Q: A histidine on the target's first helix meets both an aromatic ring and an acidic side chain of a 91-residue minibinder. The target is a DUF559 domain-containing protein.

Target sequence: MSQLEMLLLHHIRALKLEVPVSEYRFHETRRWRFDFAYPDLQLAIEVEGGTWSNGRHNRAKGYEADCEKYNTAALRGWTVLRFTGDMIKKGLAIQMIEEALRD

Starting binder: MTLEEVIAATREAGENHSTADAFDAMEDIIDDFAASLNIEELEKAVERTEEVMEDPETRKKTKYLLLLAFLAFALEMQLMKLKAEERRRKR

Backbone model:
């Protein structure tokens, strides 16, 4: 689990929100995983880049694979929220998660 | 700085800034503070920080609470680091 993912979990626990499942596998045969998921709600959370910096999948070979993964999740009814490190650090990510959990 | 001074600075940052600006103001201070502590001090600092986070007045102040969550995170990350180093020395 990356440091950004751990920070987001600290925010979730601080606000006493439901703790998500980490590294959730949503596909029967593909090795696709969401960083976090609330499966009962079909809500997934993806942390972009696994560091404090702005590392991104668009650095290369991951873009098309990400499109396939996220389109497949969408066709199966998943809501996927994607957050950058800055969104997590600055509190925007947790605000959006809290809103999603209230619905 | 002492833990109580860091907690007080975190409170002031939450009162005086947007969430993003408060984080920018406190990030290095919190990281440097956590790096200055040994294992026993870190364990006590985590416990105390969590106590402050459970105070009902703290919980009313979302920006303050999120900054304290970052403080707790930074302390726990440093604690994990030092405990891993300690285990390597014992092998």
């Amino acid at each position: 689990m990356s440091q950004l993912e751990m920070l987001l979990l600290h925010h979730i626990r601080a606000l006493k929100l439901e703790v998500p499942v980490s590294e959730y596998r949503f596909h029967e045969t593909r090795r696709w995983r969401f960083d976090f998921a609330y499966p009962d709600l079909q809500l997934a959370i993806e942390v972009e880049g696994g560091t404090w910096s702005n590392g991104r999948h668009n650095r290369a070979k991951g873009y098309e694979a990400d499109c396939e993964k996220y389109n497949t999740a969408a066709l199966r009814g998943w809501t996927v929220l994607r957050f950058t490190g800055d969104m997590i650090k600055k509190g925007l990510a947790i605000q959006m998660i809290e809103e999603a959990l209230r619905d | 700085m002492t833990l109580e001074e860091v907690i007080a600075a975190t409170r002031e940052a939450g009162e005086n800034h947007s969430t993003a600006d408060a984080f920018d103001a406190m990030e290095d201070i919190i990281d440097d503070f956590a790096a200055s502590l040994n294992i026993e001090e870190l364990e006590k600092a985590v416990e105390r920080t969590e106590e402050v986070m459970e105070d009902p007045e703290t919980r009313k102040k979302t920006k303050y609470l999120l900054l304290l969550a970052f403080l707790a995170f930074a302390l726990e990350m440093q604690l994990m680091k030092l405990k891993a180093e300690e285990r390597r020395r014992k092998r």

How are substitutions in this binder judged?

A: Each variant is made from the best design so far and compared with it. Structures and outcomes alike are computed, with nothing measured at the bench.

Q: Binder Thr62, on helix 5, only grazes target Leu15. What does T62R do?

A: The modelled interaction gets stronger, and T62R is carried forward. The arginine forms a salt bridge with target Glu98, probably because it supplies the reach and charge that threonine lacks.

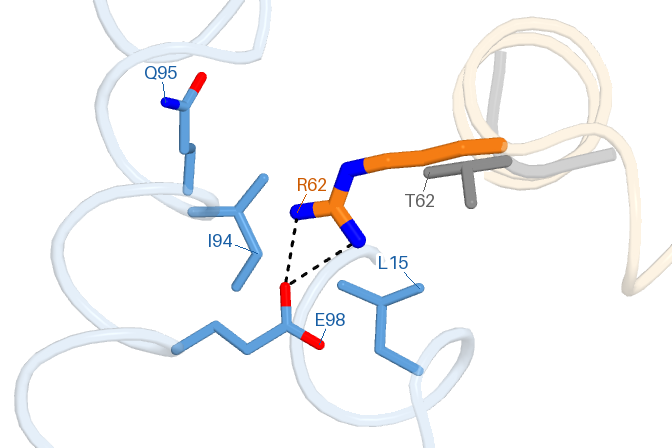
T62R near target Leu15, Ile94, Gln95 and Glu98, with the old side chain gray, the new one orange and target residues blue. Only one of the repeated predictions is pictured each time, with dashes for its possible hydrogen bonds; the description keeps to bonds found in a majority of the models.

Q: What about L66W+A72Q? Binder Leu66 rests against target His11, Leu15 and Ile94, while Ala72 brushes target His10.

A: The ranking is about level, so neither is kept. Trp66 hydrogen-bonds to target His11 and trades Leu15 and Ile94 for Lys89, Lys90 and Gly91, while Gln72 hydrogen-bonds to target His10. Lost packing elsewhere, including on target Ala14, may offset these gains.

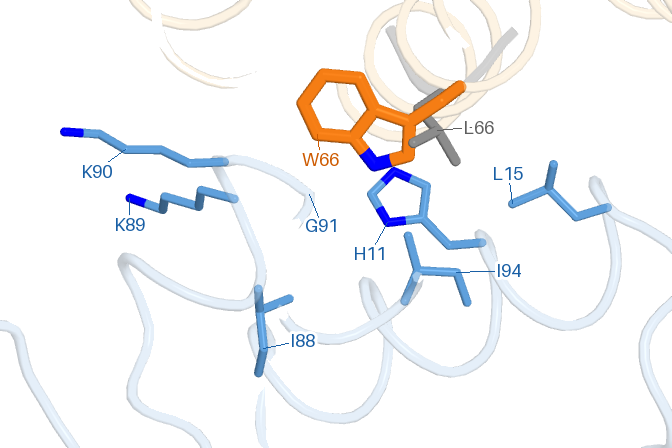
L66W with target His11, Leu15, Lys89, Lys90, Gly91 and Ile94.

Q: Binder Phe73 lies among target Gln3, Met6, Leu7 and His10. How does F73H fare?

A: It ranks lower, and Phe73 stays. Histidine touches the same residues, but its smaller, more polar ring probably suits the greasy methionine and leucine less well.

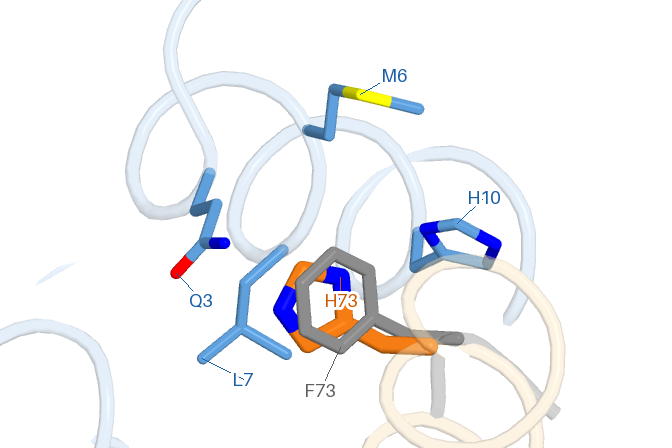
F73H with target Gln3, Met6, Leu7 and His10.

Q: In E27Q+A69M, binder Glu27 starts out salt-bridged to target Lys89, and Ala69 lightly touches target His10, His11 and Ala14. What happens?

A: The modelled interface deteriorates sharply, and the pair is dropped. The binder can no longer be placed reliably. Methionine may crowd the target helix, or the lost charge may matter; the effects cannot be separated.

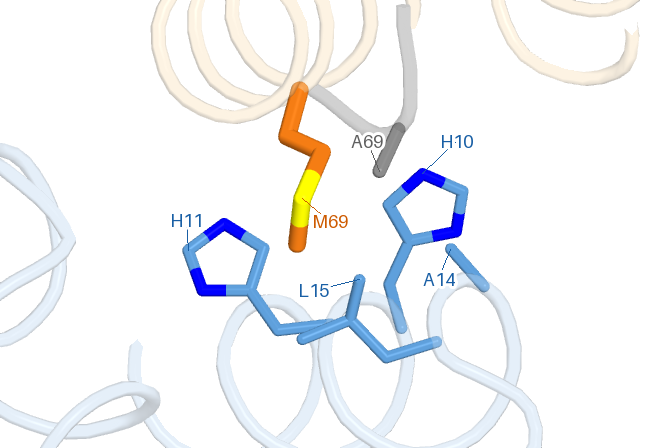
A69M with target His10, His11, Ala14 and Leu15.

Q: And R62H, at the binder arginine that pairs with target Glu98?

A: This variant is predicted to bind more weakly, so arginine remains. His62 leans on target Leu15 without the salt bridge, as might be expected of a shorter, mostly neutral side chain.

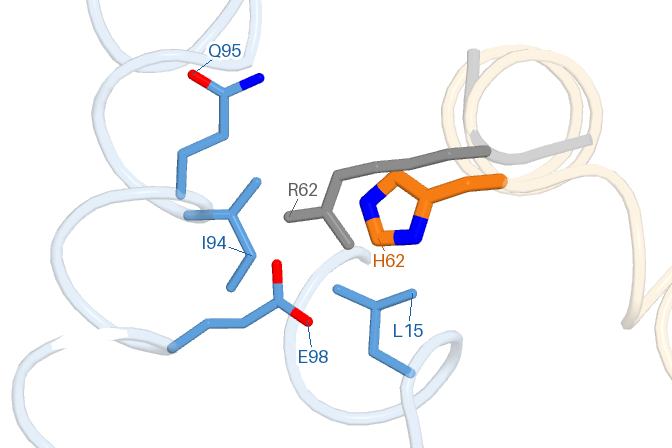
R62H with target Leu15, Ile94, Gln95 and Glu98.

Q: Binder Val6, on helix 1, has no consistent contact with the target. What comes of V6I?

A: The ranking hardly moves, and valine stays. Isoleucine makes no lasting contact either, which likely explains the indifference.

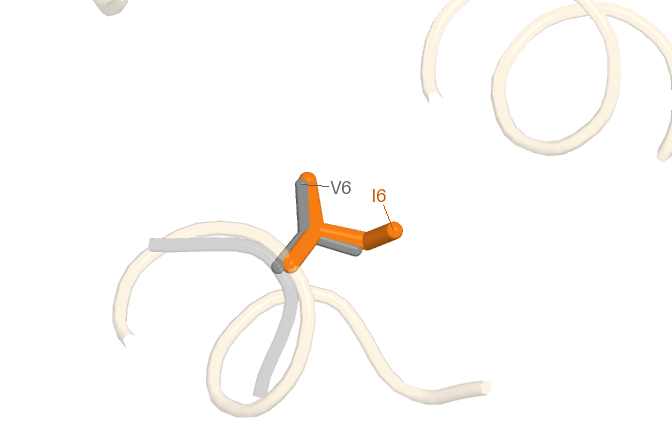
V6I, with no target residue close enough to be drawn.

Q: F70R+F73K replaces two binder rings, Phe70 on target Leu7 and Phe73 on target Gln3, Met6, Leu7 and His10. What is the result?

A: The modelled interaction gets much weaker, and both rings are retained. Arg70 still meets target Leu7, while Lys73 hydrogen-bonds to target Gln3 and keeps its other neighbours. Laying charges over this hydrophobic patch is probably costly, though neither substitution can be blamed alone.

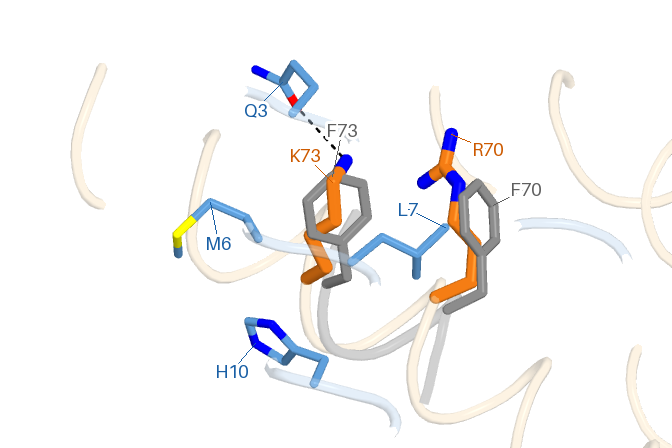
F70R+F73K with target Gln3, Met6, Leu7 and His10.

Q: Binder Glu76 lies against target His10 and hydrogen-bonds to it. What does shortening it with E76D do?

A: The modelled interface improves, and this becomes the best design so far. Asp76 keeps the same contacts, and binder Met77 regains its touch on target Gln3. The shorter acid may hold the histidine with less loss of flexibility, but the contacts do not settle the reason.

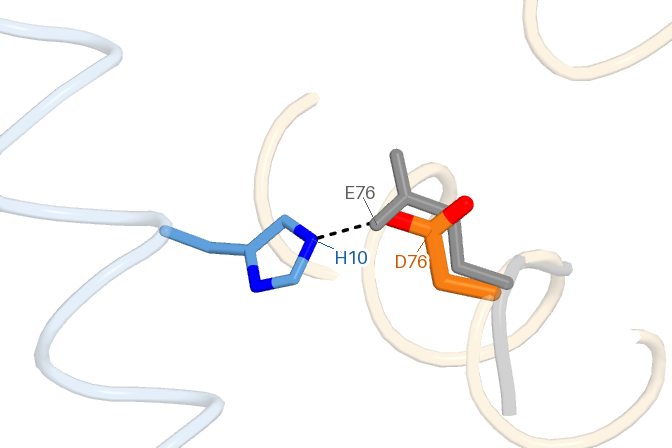
E76D with target His10.

Q: How about D76L+M80V, changing that aspartate on target His10 along with binder Met80, which touches target Met6?

A: It ranks far lower and is set aside. No dependable bound arrangement emerges. Leucine cannot make the side-chain hydrogen bond and valine has less reach than methionine, so either or both could be responsible.

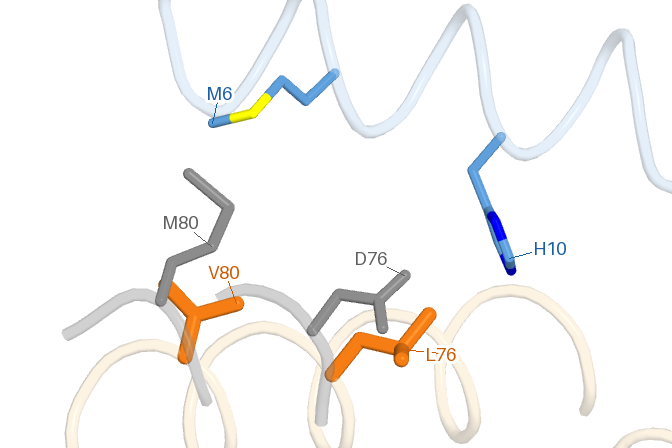
D76L+M80V with target Met6 and His10.

Q: Binder Asp28 has no regular target partner, and Phe70 sits on target Leu7. Where does D28K+F70Y rank?

A: Higher, and both substitutions are carried forward. Tyr70 keeps a ring on target Leu7, Lys28 finds no steady partner, and binder Ala69 eases off target His10. These contacts do not explain the gain or show which substitution supplies it.

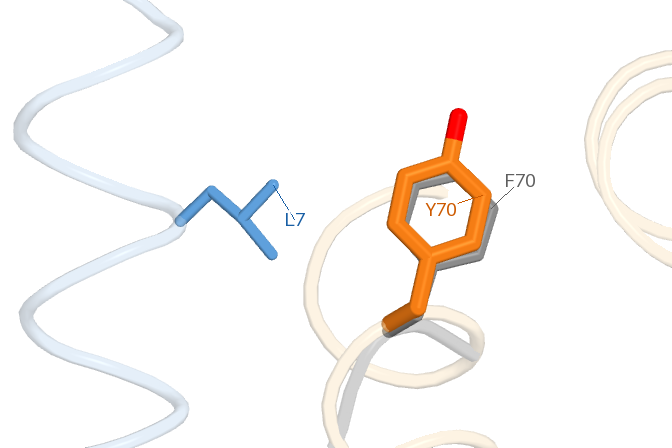
F70Y with target Leu7.

Q: What follows from L65E+A72D? Binder Leu65 covers target Ala14, and Ala72 is at the edge of target His10.

A: Predicted binding is much weaker, so the pair is discarded. The binder's placement becomes uncertain. Acids this close to the target helix may be hard to keep hydrated, and one also replaces a hydrophobic contact.

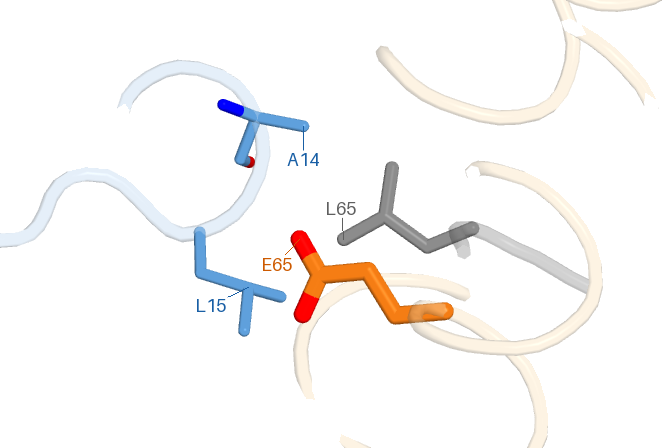
L65E with target Ala14 and Leu15.

Q: R62Y+L66N alters the binder's bridge to target Glu98 and its leucine on target His11, Leu15 and Ile94. How does it do?

A: The modelled interface deteriorates greatly, and neither is adopted. Tyr62 rests on target Leu15 with no bridge, while Asn66 only skims target His11 and Ile94. Losing a charge pair and hydrophobic packing together is the likely cost.

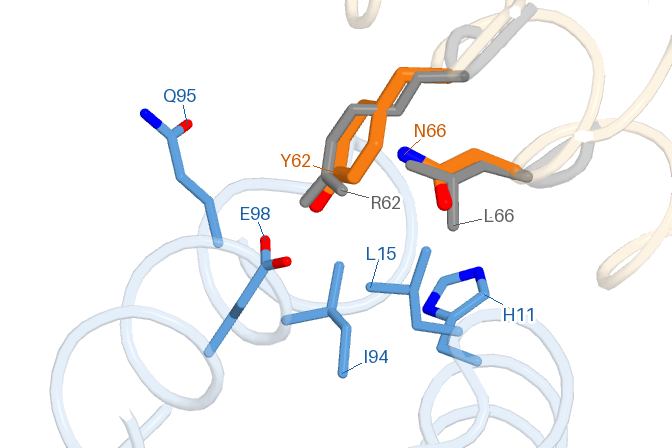
R62Y+L66N with target His11, Leu15, Ile94, Gln95 and Glu98.

Q: On helix 2, binder Thr19 just reaches target Lys90 and Gly91. What does T19I change?

A: Very little in the ranking, so it is not kept. Binder Ile19 and Phe23 both settle against target Lys90, but this extra packing brings no clear benefit.

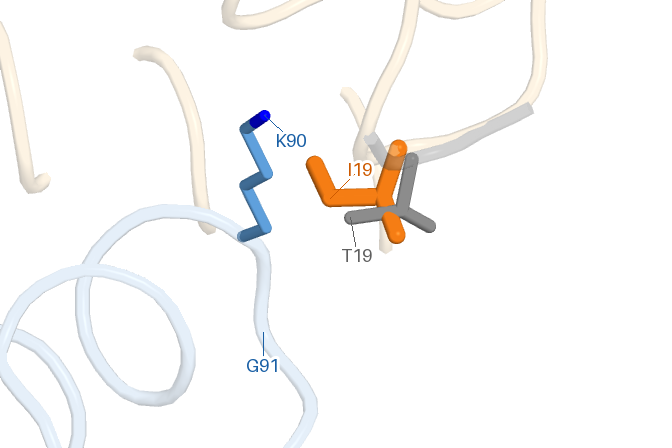
T19I with target Lys90 and Gly91.

Q: And M77H, where the binder's methionine touches target Gln3 and Met6?

A: The modelled interaction is about as strong as before, and Met77 stays. His77 hydrogen-bonds to target Gln3 but leaves Met6, plausibly an even trade.

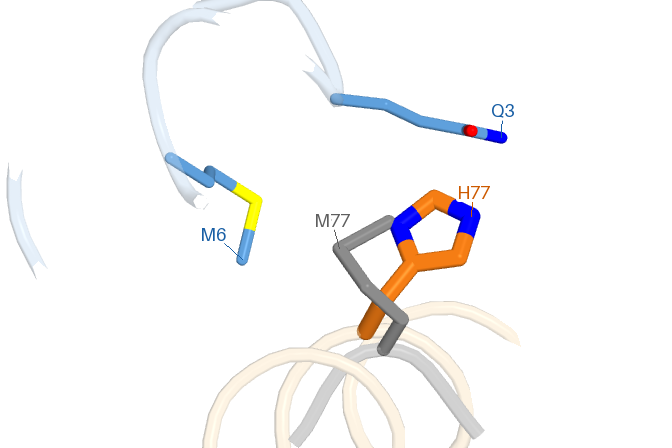
M77H with target Gln3 and Met6.

Q: Binder Arg62 pairs with target Glu98, and Phe73 covers target Gln3, Met6, Leu7 and His10. What about R62Y+F73Y?

A: It ranks about the same, leaving the best design so far unchanged. Here Tyr62 hydrogen-bonds to target Glu98 and lies against Leu15 and Gln95. Tyr73 keeps the ring's contacts and adds a hydrogen bond to the backbone of target Gln3. Together these may make up for the salt bridge, which hints that L66N accounts for much of the loss in R62Y+L66N.

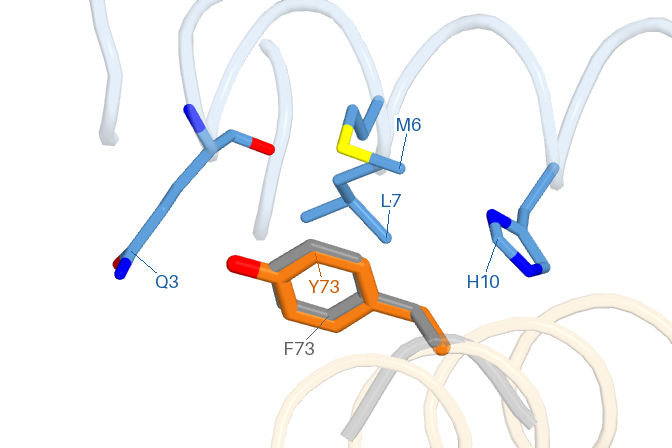
F73Y with target Gln3, Met6, Leu7 and His10.

Q: R59D+F73Y changes the same ring along with binder Arg59, which hydrogen-bonds to the backbone of target Ala14 and touches the like-charged target Lys16. What happens?

A: The modelled interaction gets weaker, and the pair is dropped. Asp59 gains a salt bridge to target Lys16 but loses the backbone bond, and Tyr73 packs as before without its own hydrogen bond. Since F73Y is tolerated alongside R62Y, losing Arg59 is the likelier cause, though it is not isolated.

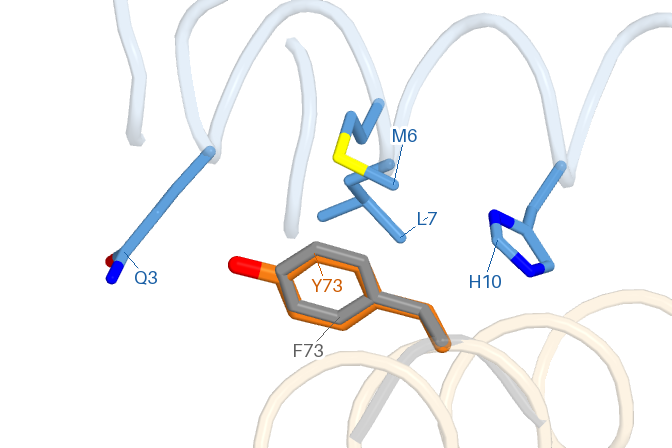
F73Y beside target Gln3, Met6, Leu7 and His10.

Q: Binder Phe23 leans on target Lys89. What does removing its side chain with F23G do?

A: The ranking is essentially unchanged, and Phe23 stays. Glycine has no stable contact, and binder Ala20 and Asp24 both let go of target Lys90, suggesting that these contacts contribute little.

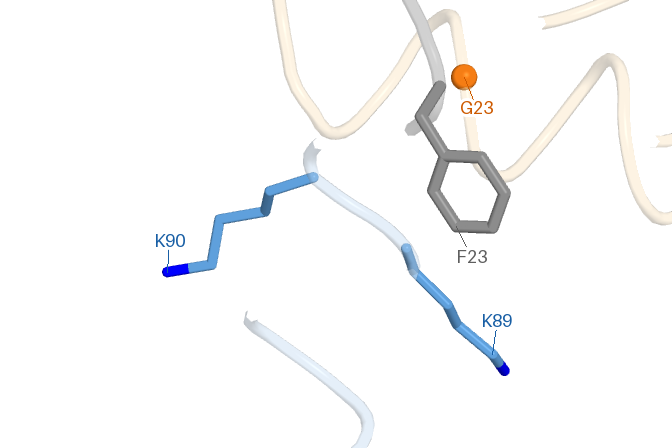
F23G with target Lys89 and Lys90.

Q: How does T19M+R91Q compare? Binder Thr19 grazes target Lys90 and Gly91, and the binder's terminal Arg91 has no steady target contact.

A: It is predicted to bind more tightly, and both are kept. Binder Met19 and Phe23 pack against target Lys90, while Gln91 remains unengaged. Flexible methionine may fit along the lysine's carbon chain, but T19I makes similar contacts without a gain, so the cause stays open.

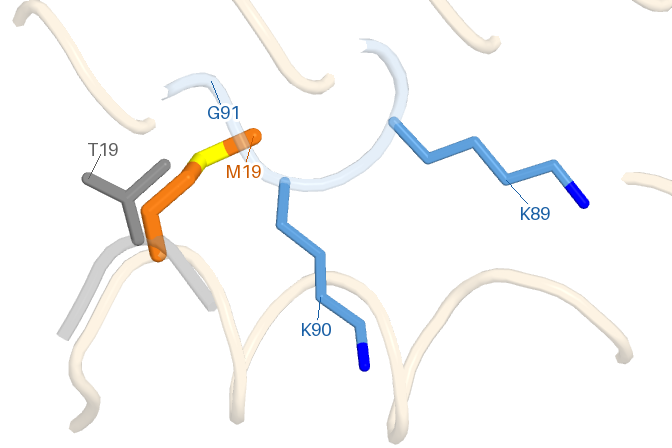
T19M with target Lys89, Lys90 and Gly91.

Q: Binder Ala20 touches target Lys90, and Ala69 now touches target His10. What about A20Q+A69W?

A: It ranks far lower, and both alanines stay. The prediction gives no trustworthy complex. As with E27Q+A69M, bulk at binder position 69 may push the helices apart, although each variant carries a second substitution.

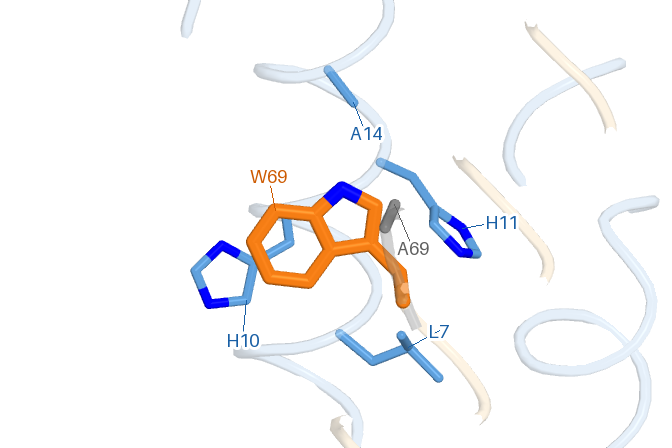
A69W with target Leu7, His10, His11 and Ala14.

Q: Which design comes out best overall?

A: The one carrying T19M+D28K+T62R+F70Y+E76D+R91Q. It ranks far higher than the start, and its interface is predicted with confidence.

Its sequence is: MTLEEVIAATREAGENHSMADAFDAMEKIIDDFAASLNIEELEKAVERTEEVMEDPETRKKRKYLLLLAYLAFALDMQLMKLKAEERRRKQ

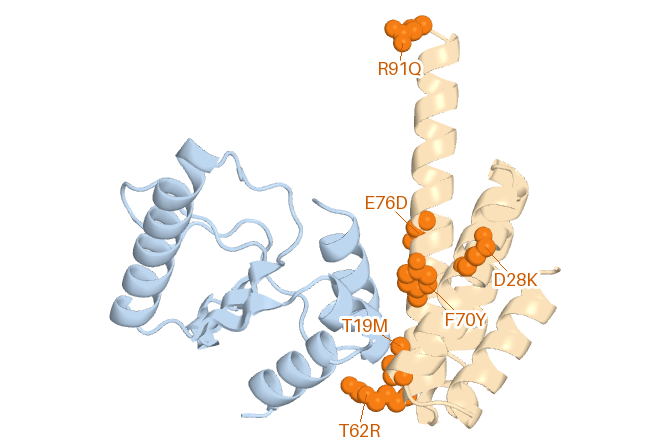
The whole final complex, with the target pale blue, the binder pale orange and side chains that differ from the start as orange spheres.

Q: What does this target want from a binder?

A: The predictions favor an interface carried mainly by binder helix 5. That means aromatic rings at 70 and 73 over target Leu7 and its neighbours, a short acid at 76 for target His10, and hydrophobic side chains at 65 and 66 near target Ala14 and Leu15. Position 62 does best with a side chain that reaches target Glu98, such as arginine. Arg59 against the target backbone and Met80 on target Met6 appear worth keeping, and helix 2 accommodates methionine at 19 beside target Lys90.

They disfavor positive charges replacing the two rings, histidine at 62 or 73, bulk at 69, acids at 65 and 72, a small polar residue at 66, and loss of the acid at 76. Apart from the histidines, these cautions rest on paired substitutions, so they are less certain for any one position.